# Side-chain swaps in a nanobody against bacterial S23 ribosomal protein

The target is bacterial S23 ribosomal protein: MSMQFEELEVRKLAREITNKFAKIFYSPKFRNYSFQDQIMRACISVGNNIAEWRERSSNKEFVKFLYYSKWSIWEVRNMVYYALDFAYIDEKTYTELIHECRNLSVKISNFIKALK

The starting nanobody, numbered sequentially along its chain, is: QVQLVESGGGSVQAGGSLRLSCVASGDTSSLRVMGWFRQAPGKEREGVAALFVLTKSTYYADSVKGRFTVSLDNAKNTVYLQMNSLKPEDTALYYCAAARFTGGGRLEPEDADYWGQGTQVTVSA

In silico complex, binder last:
Amino acid sequence: MSMQFEELEVRKLAREITNKFAKIFYSPKFRNYSFQDQIMRACISVGNNIAEWRERSSNKEFVKFLYYSKWSIWEVRNMVYYALDFAYIDEKTYTELIHECRNLSVKISNFIKALK
Amino acid sequence: QVQLVESGGGSVQAGGSLRLSCVASGDTSSLRVMGWFRQAPGKEREGVAALFVLTKSTYYADSVKGRFTVSLDNAKNTVYLQMNSLKPEDTALYYCAAARFTGGGRLEPEDADYWGQGTQVTVSA
Repeated sequence: MSMQFEELEVRKLAREITNKFAKIFYSPKFRNYSFQDQIMRACISVGNNIAEWRERSSNKEFVKFLYYSKWSIWEVRNMVYYALDFAYIDEKTYTELIHECRNLSVKISNFIKALK
Repeated sequence: QVQLVESGGGSVQAGGSLRLSCVASGDTSSLRVMGWFRQAPGKEREGVAALFVLTKSTYYADSVKGRFTVSLDNAKNTVYLQMNSLKPEDTALYYCAAARFTGGGRLEPEDADYWGQGTQVTVSA
């Protein structure tokens, strides 16, 4: 019975990732406010969709929101690629953020399997 | 490692023109911003112009806007500064700079990963 542990783990990771993105994109030096708004909304949506389990009565409904979280992670990953191209972050930071997004996506997939 | 080599400096009378070149060599594939700084004696180094490599976006110091143009030849890994309508206050040592990122702002001296040795520009009245 690892569903409570897996839920806590994915929520913790989503929070940590969001905080890393906030450190970068809410920096006073960062001036592309449209990009900032879009990437931070996507980051926050990851955690918000995971948190929906408290409002759902079935695993089937909760799995739907976990897929929404994975979609939000894909949006974030795409924007990290642009952040590298636009010189907002360096290659080291790009690699770190992509790795963490992929790791979270895998853990969400494992959580989905445990709920089915 | 990246090396930056400037050329094209010299002496010119007010109203004249000069074109500075900066050739980048080595492992340049990670560079995202290239630009020009200048430093007059007794003053702090200031940004003059910069170009973002992938978007081709450019910006200029207010004091040179409309007179200077920064451009990039990707095939030659060369950034240029075309300086027109030169004034005595443009007299300075001009440095090429390159960076992997700026964090969403303009290229500041602390952002630069690589610097050239500088080329002197002297504008006489």

All structures and binding effects described here are computed predictions, and none has been measured.

## T55P

The T55P swap in CDR2 is predicted to be harmful. Binder T55 rests against target F86 in the starting design, whereas the mutant cannot be placed reliably on the target. Proline restricts the backbone and lacks an amide hydrogen, so it may distort the loop. The starting design remains the baseline.

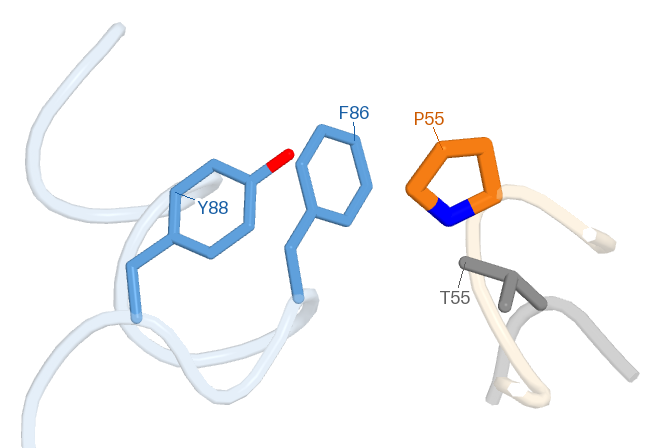
T55P is shown with target F86 and Y88, with the old side chain gray, the new one orange and target residues blue. Each close-up shows one of several predicted models, with close polar atoms joined by dashes; the text goes by what most predictions agree on, which may be fewer bonds.

## L54R

With L54R in CDR2, predicted affinity increases greatly. Leucine lies against target D85 but cannot complement its negative charge. Arginine keeps that contact and adds a salt bridge, while binder R32 gains a salt bridge to target E91. Better charge matching with this acidic surface probably explains the gain. The mutant becomes the baseline.

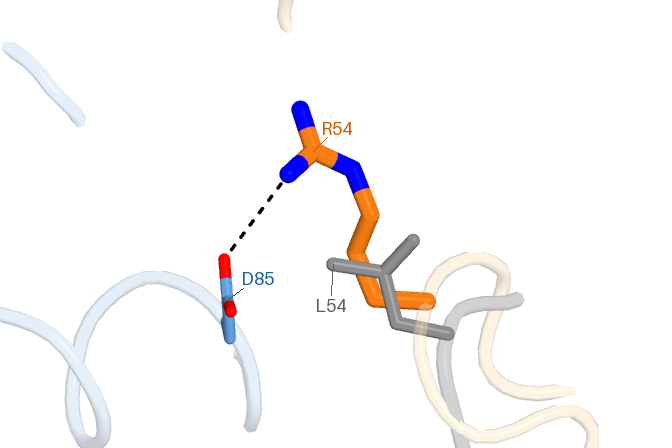
L54R is shown beside target D85.

## S30V+G104L

S30V+G104L comes out far behind in the prediction. In the baseline, S30 of CDR1 only grazes target E91, while G104 of CDR3 forms a backbone-to-backbone hydrogen bond with target R31. The mutant has no dependable binding mode. The closer involvement of G104 makes its swap the likelier cause, although this pair alone cannot separate the effects.

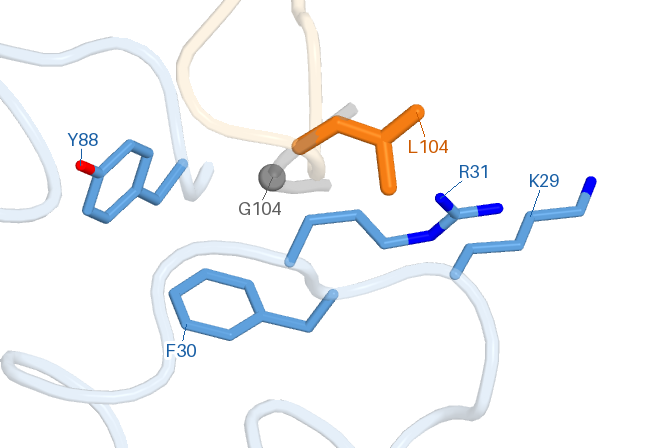
G104L is shown with target K29, F30, R31 and Y88.

## G104L

On its own, G104L is also expected to hurt badly, so the damage does not require S30V. Where glycine bonds to the backbone of target R31, leucine leaves the nanobody's position uncertain. A bulky, branched side chain probably does not fit where the two main chains approach so closely. The baseline keeps G104.

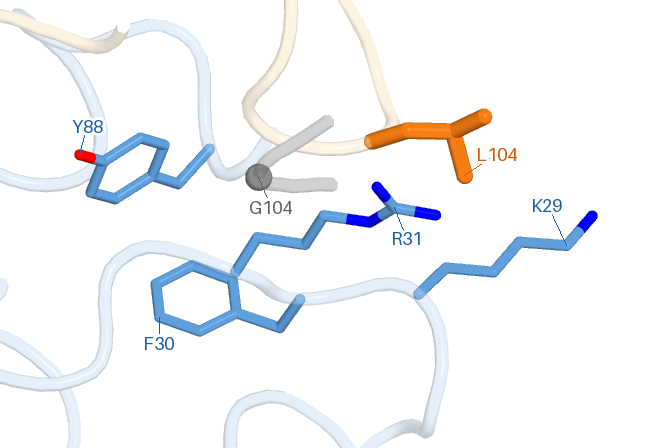
The single G104L swap is shown among target K29, F30, R31 and Y88.

## R54K

R54K is predicted to be harmless, leaving the mutant about level with the baseline. Lysine still lies against target D85, although the salt bridge is no longer modelled. This suggests that a positive charge near the acidic surface matters more than the exact pairing that arginine makes. With no gain from the swap, R54 stays.

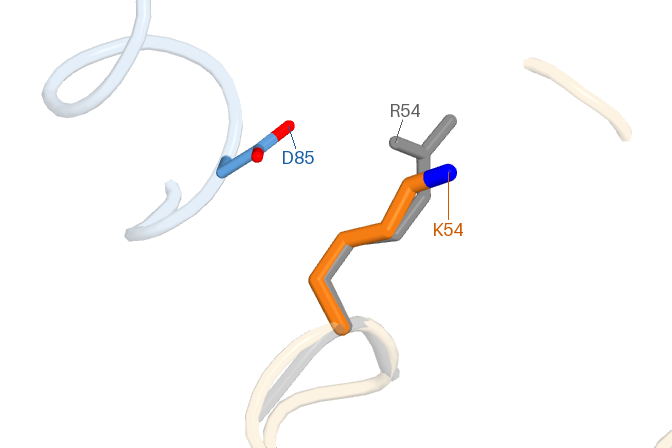
R54K is shown next to target D85.

## T102I+R106V

The modelled interface deteriorates sharply with T102I+R106V in CDR3. Binder T102 uses its backbone to hydrogen-bond with target K29 and A87, and binder R106 makes only glancing contact with K29. No trustworthy complex emerges for the mutant. Replacing both polar side chains with branched hydrophobic ones may reshape the loop, but neither swap is isolated, and both are dropped.

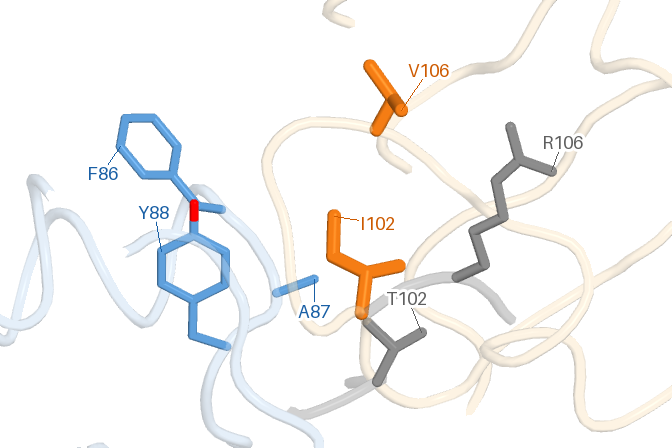
T102I+R106V is shown with target F86, A87 and Y88.

## V33S+G105Y

V33S+G105Y is predicted to be very harmful. Binder V33 in CDR1 and G105 in CDR3 merely brush target A87 and K29, respectively, so their contacts do not explain why the mutant lacks a convincing placement. Tyrosine could crowd the glycine-rich loop, or serine could weaken the nanobody's internal packing. The baseline is unchanged.

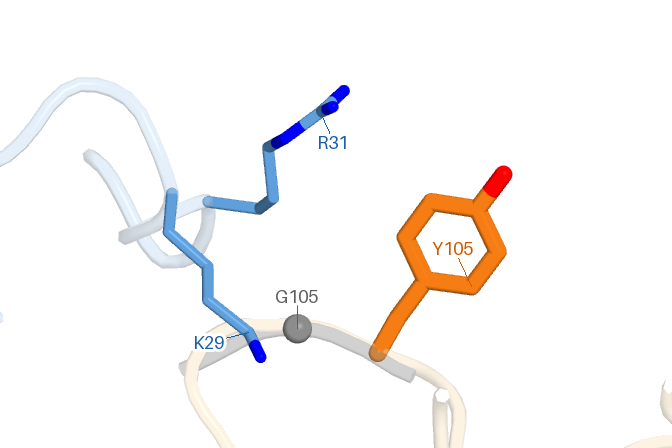
G105Y is shown with target K29 and R31, with the mutant laid onto the baseline's pose.

## G104S

Predicted affinity decreases steeply with G104S. The baseline's main-chain hydrogen bond to target R31 cannot be confirmed, because the mutant's orientation is unresolved. Serine is much smaller than leucine, so bulk is unlikely to be the whole explanation. Its hydroxyl may be poorly accommodated, or the baseline's pose may leave little room here. The swap is discarded.

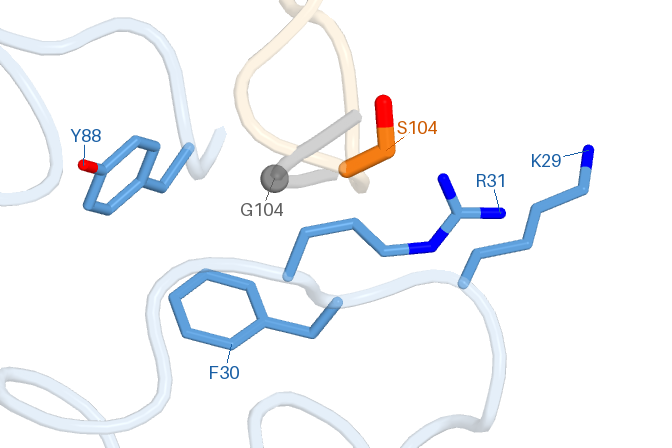
G104S is shown among target K29, F30, R31 and Y88.

## R32Q+G104A

R32Q+G104A comes out ahead in the prediction. In CDR1, glutamine keeps the contact with target A87 and trades the salt bridge to E91 for a hydrogen bond to the backbone of I89. In CDR3, alanine rests against target R31 in place of glycine's backbone hydrogen bond.

The pose also shifts. Binder F52 gains contact with target F86, binder R54 reaches target L84, and binder T102 hydrogen-bonds to the F86 backbone. In exchange, binder R54, T55 and F101 lose their close packing with target D85, F86 and A87, respectively, although the R54 salt bridge persists.

A small methyl group may suit this shifted arrangement, but leucine and serine were tested only alongside binder R32, and neither swap can take the credit alone. Both join L54R in the new baseline.

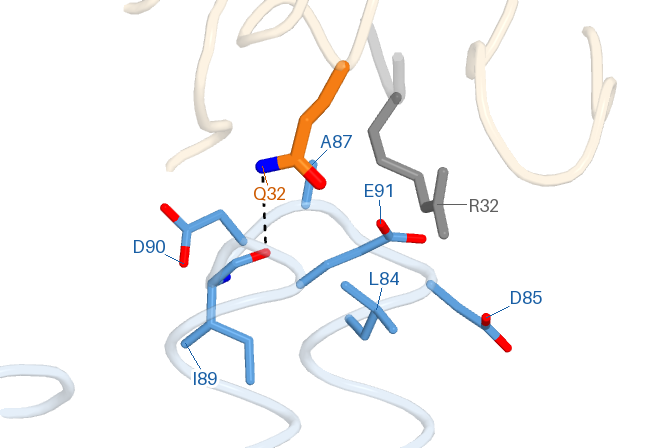
R32Q is shown with target L84, D85, A87, I89, D90 and E91.

## F52V+E110Q

F52V+E110Q is expected to hurt substantially. The ring of F52 in CDR2 covers target F86 and A87, whereas the shorter valine only skims D85. In CDR3, neutral glutamine gives up the packing and salt bridge that E110 makes with target R31. Binder T102 also loses its hydrogen bond to target F86. Lost packing and lost charge may both contribute, and neither swap is kept.

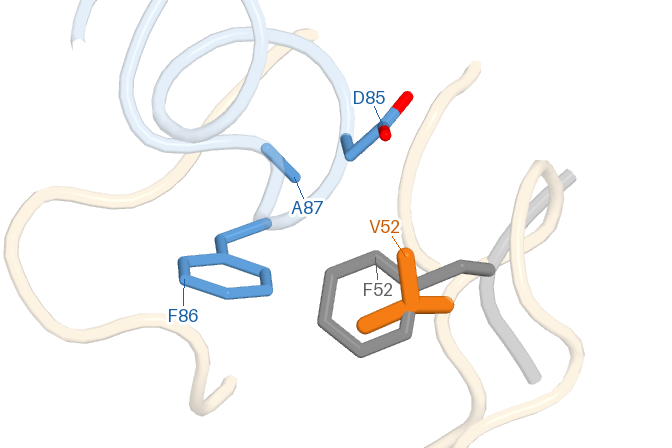
F52V is shown with target D85, F86 and A87.

## R100P+G103L

With R100P+G103L in CDR3, the modelled interface deteriorates severely. Binder R100 has marginal contact with target A87, but binder G103 hydrogen-bonds, backbone to backbone, with target R31 and N32. The mutant finds no reliable fit. Leucine may obstruct that close approach, and proline may bend the loop away from it. The baseline stands.

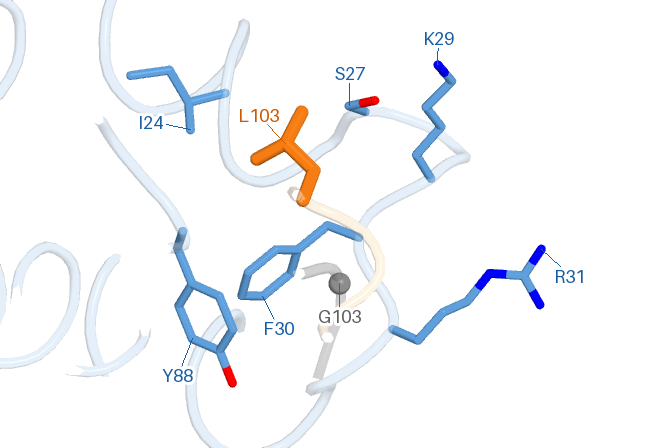
G103L is shown with target I24, S27, K29, F30, R31 and Y88.

## F52V+T102V

The prediction puts F52V+T102V far behind the baseline. Binder V52 again fails to replace the ring's contacts with target F86 and A87. Binder V102 keeps the backbone bond to A87 and sits against that residue, but it lacks threonine's hydroxyl and loses the hydrogen bond to F86. The recurring loss with F52V points to a role for the ring, though the swap is not isolated. The pair is set aside.

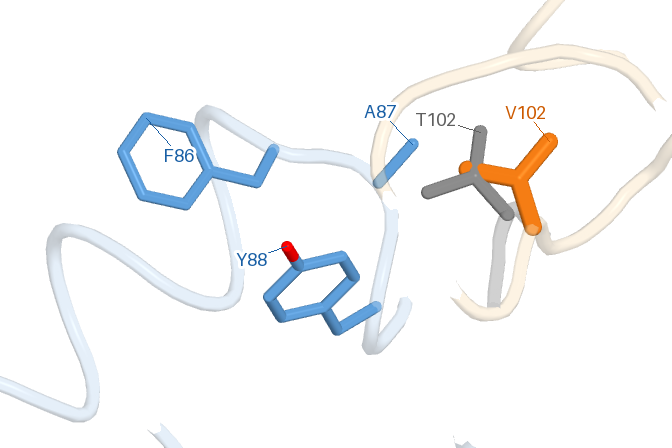
T102V is shown beside target F86, A87 and Y88.

## Q32V+F52R

Q32V+F52R is predicted to be strongly harmful, and the mutant's contacts are too uncertain to read. Valine cannot reproduce the side-chain hydrogen bond from binder Q32 to the backbone of target I89. Arginine brings a charge to the place where binder F52 meets the nonpolar target residues F86 and A87. Either could account for the result, and neither is carried forward.

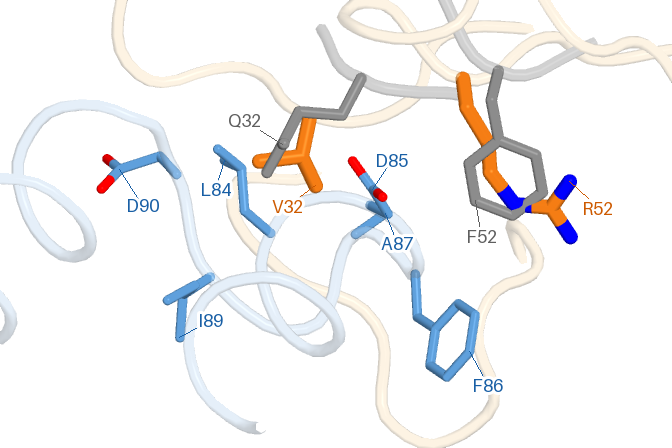
Q32V+F52R is shown with target L84, D85, F86, A87, I89 and D90.

## R54F

A large decrease in predicted affinity follows R54F. Binder R54 lies along target L84 and pairs with D85, whereas the mutant yields no credible complex. Phenylalanine offers packing surface but no charge. Together with the leucine and lysine results, this suggests that the position favors a flexible, positive side chain. The baseline retains R54.

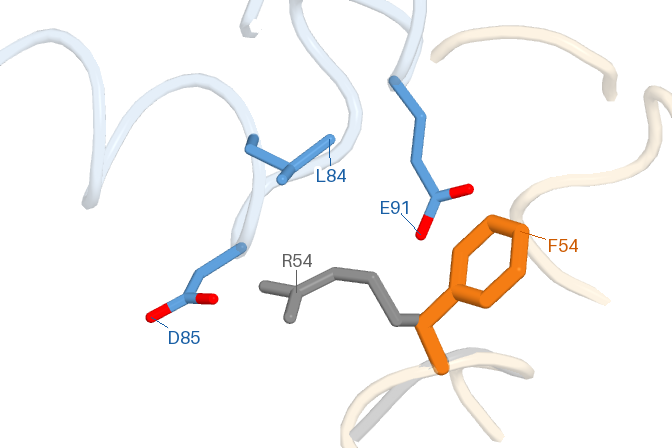
R54F is shown with target L84, D85 and E91, with the mutant overlaid on the baseline's pose.

## T55R+E108G

T55R+E108G is expected to hurt considerably. Binder T55 now has only faint contact with target D85, while E108 in CDR3 forms a salt bridge with target R31. The mutant cannot be positioned with confidence. Glycine removes that charge pairing and may loosen the loop, and arginine may crowd CDR2, but their separate effects are unknown. Both swaps are rejected.

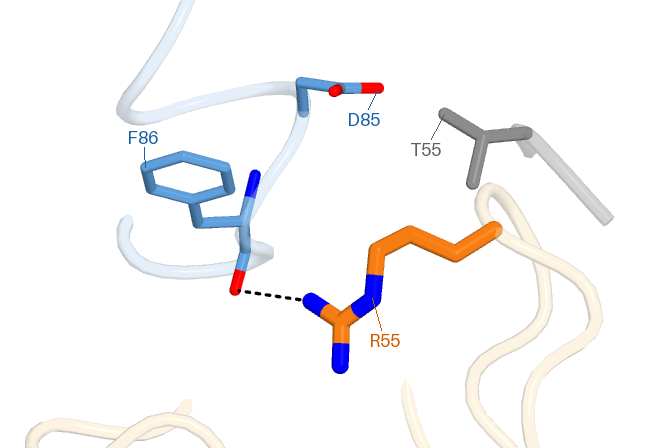
T55R is shown near target D85 and F86.

## F101M+E108G

F101M+E108G comes out behind in the prediction. In CDR3, F101 lies against target I89 and D90, while methionine moves the contact to Y88 and I89. Binder G108 makes no stable contact in place of the salt bridge to target R31, and binder A104 also loses its packing there. A weaker hold on R31 is a plausible cause, though losing the aromatic ring may matter too. The baseline is retained.

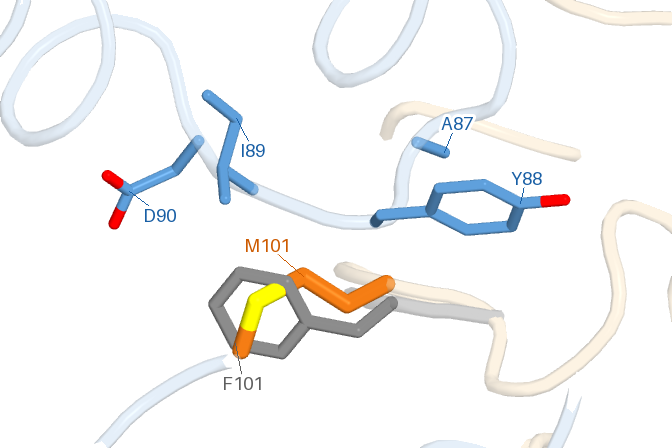
F101M is shown with target A87, Y88, I89 and D90.

## R32Q+L54R+G104A

The best design overall carries R32Q+L54R+G104A. It comes out far ahead of the starting nanobody in the prediction, and its interface is modelled with moderate confidence.

Its sequence is: QVQLVESGGGSVQAGGSLRLSCVASGDTSSLQVMGWFRQAPGKEREGVAALFVRTKSTYYADSVKGRFTVSLDNAKNTVYLQMNSLKPEDTALYYCAAARFTGAGRLEPEDADYWGQGTQVTVSA

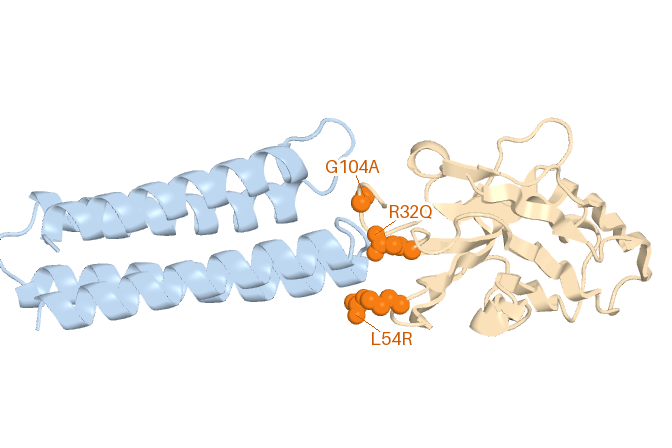
The whole final complex is shown with the target pale blue, the binder pale orange and the side chains changed by R32Q+L54R+G104A as orange spheres.

## What the predictions favor

The predictions favor a binder that matches the charges on either side of the target's F86–D90 stretch. The clearest evidence is at binder position 54, where arginine or lysine suits target D85. Target R31 draws the opposite charge and forms salt bridges with binder E108, E110 and D111, although the first two are changed only in paired swaps and the last is untested.

Between these charged sites, the favored design has aromatic F52 against target F86 and A87, and aromatic F101 against target I89 and D90. Polar Q32 and T102 on the binder hydrogen-bond to the target backbone. Small residues appear to let CDR3 approach closely, with G103 bonding to target R31 and N32, and A104, introduced together with Q32, resting against R31.

The predictions argue directly against hydrophobic residues at binder position 54, proline at 55, and leucine or serine at 104. Less directly, the paired swaps argue against shrinking or charging F52, making positions 32 or 102 hydrophobic, adding bulk at 103 or 105, and removing the acidic side chains that face target R31.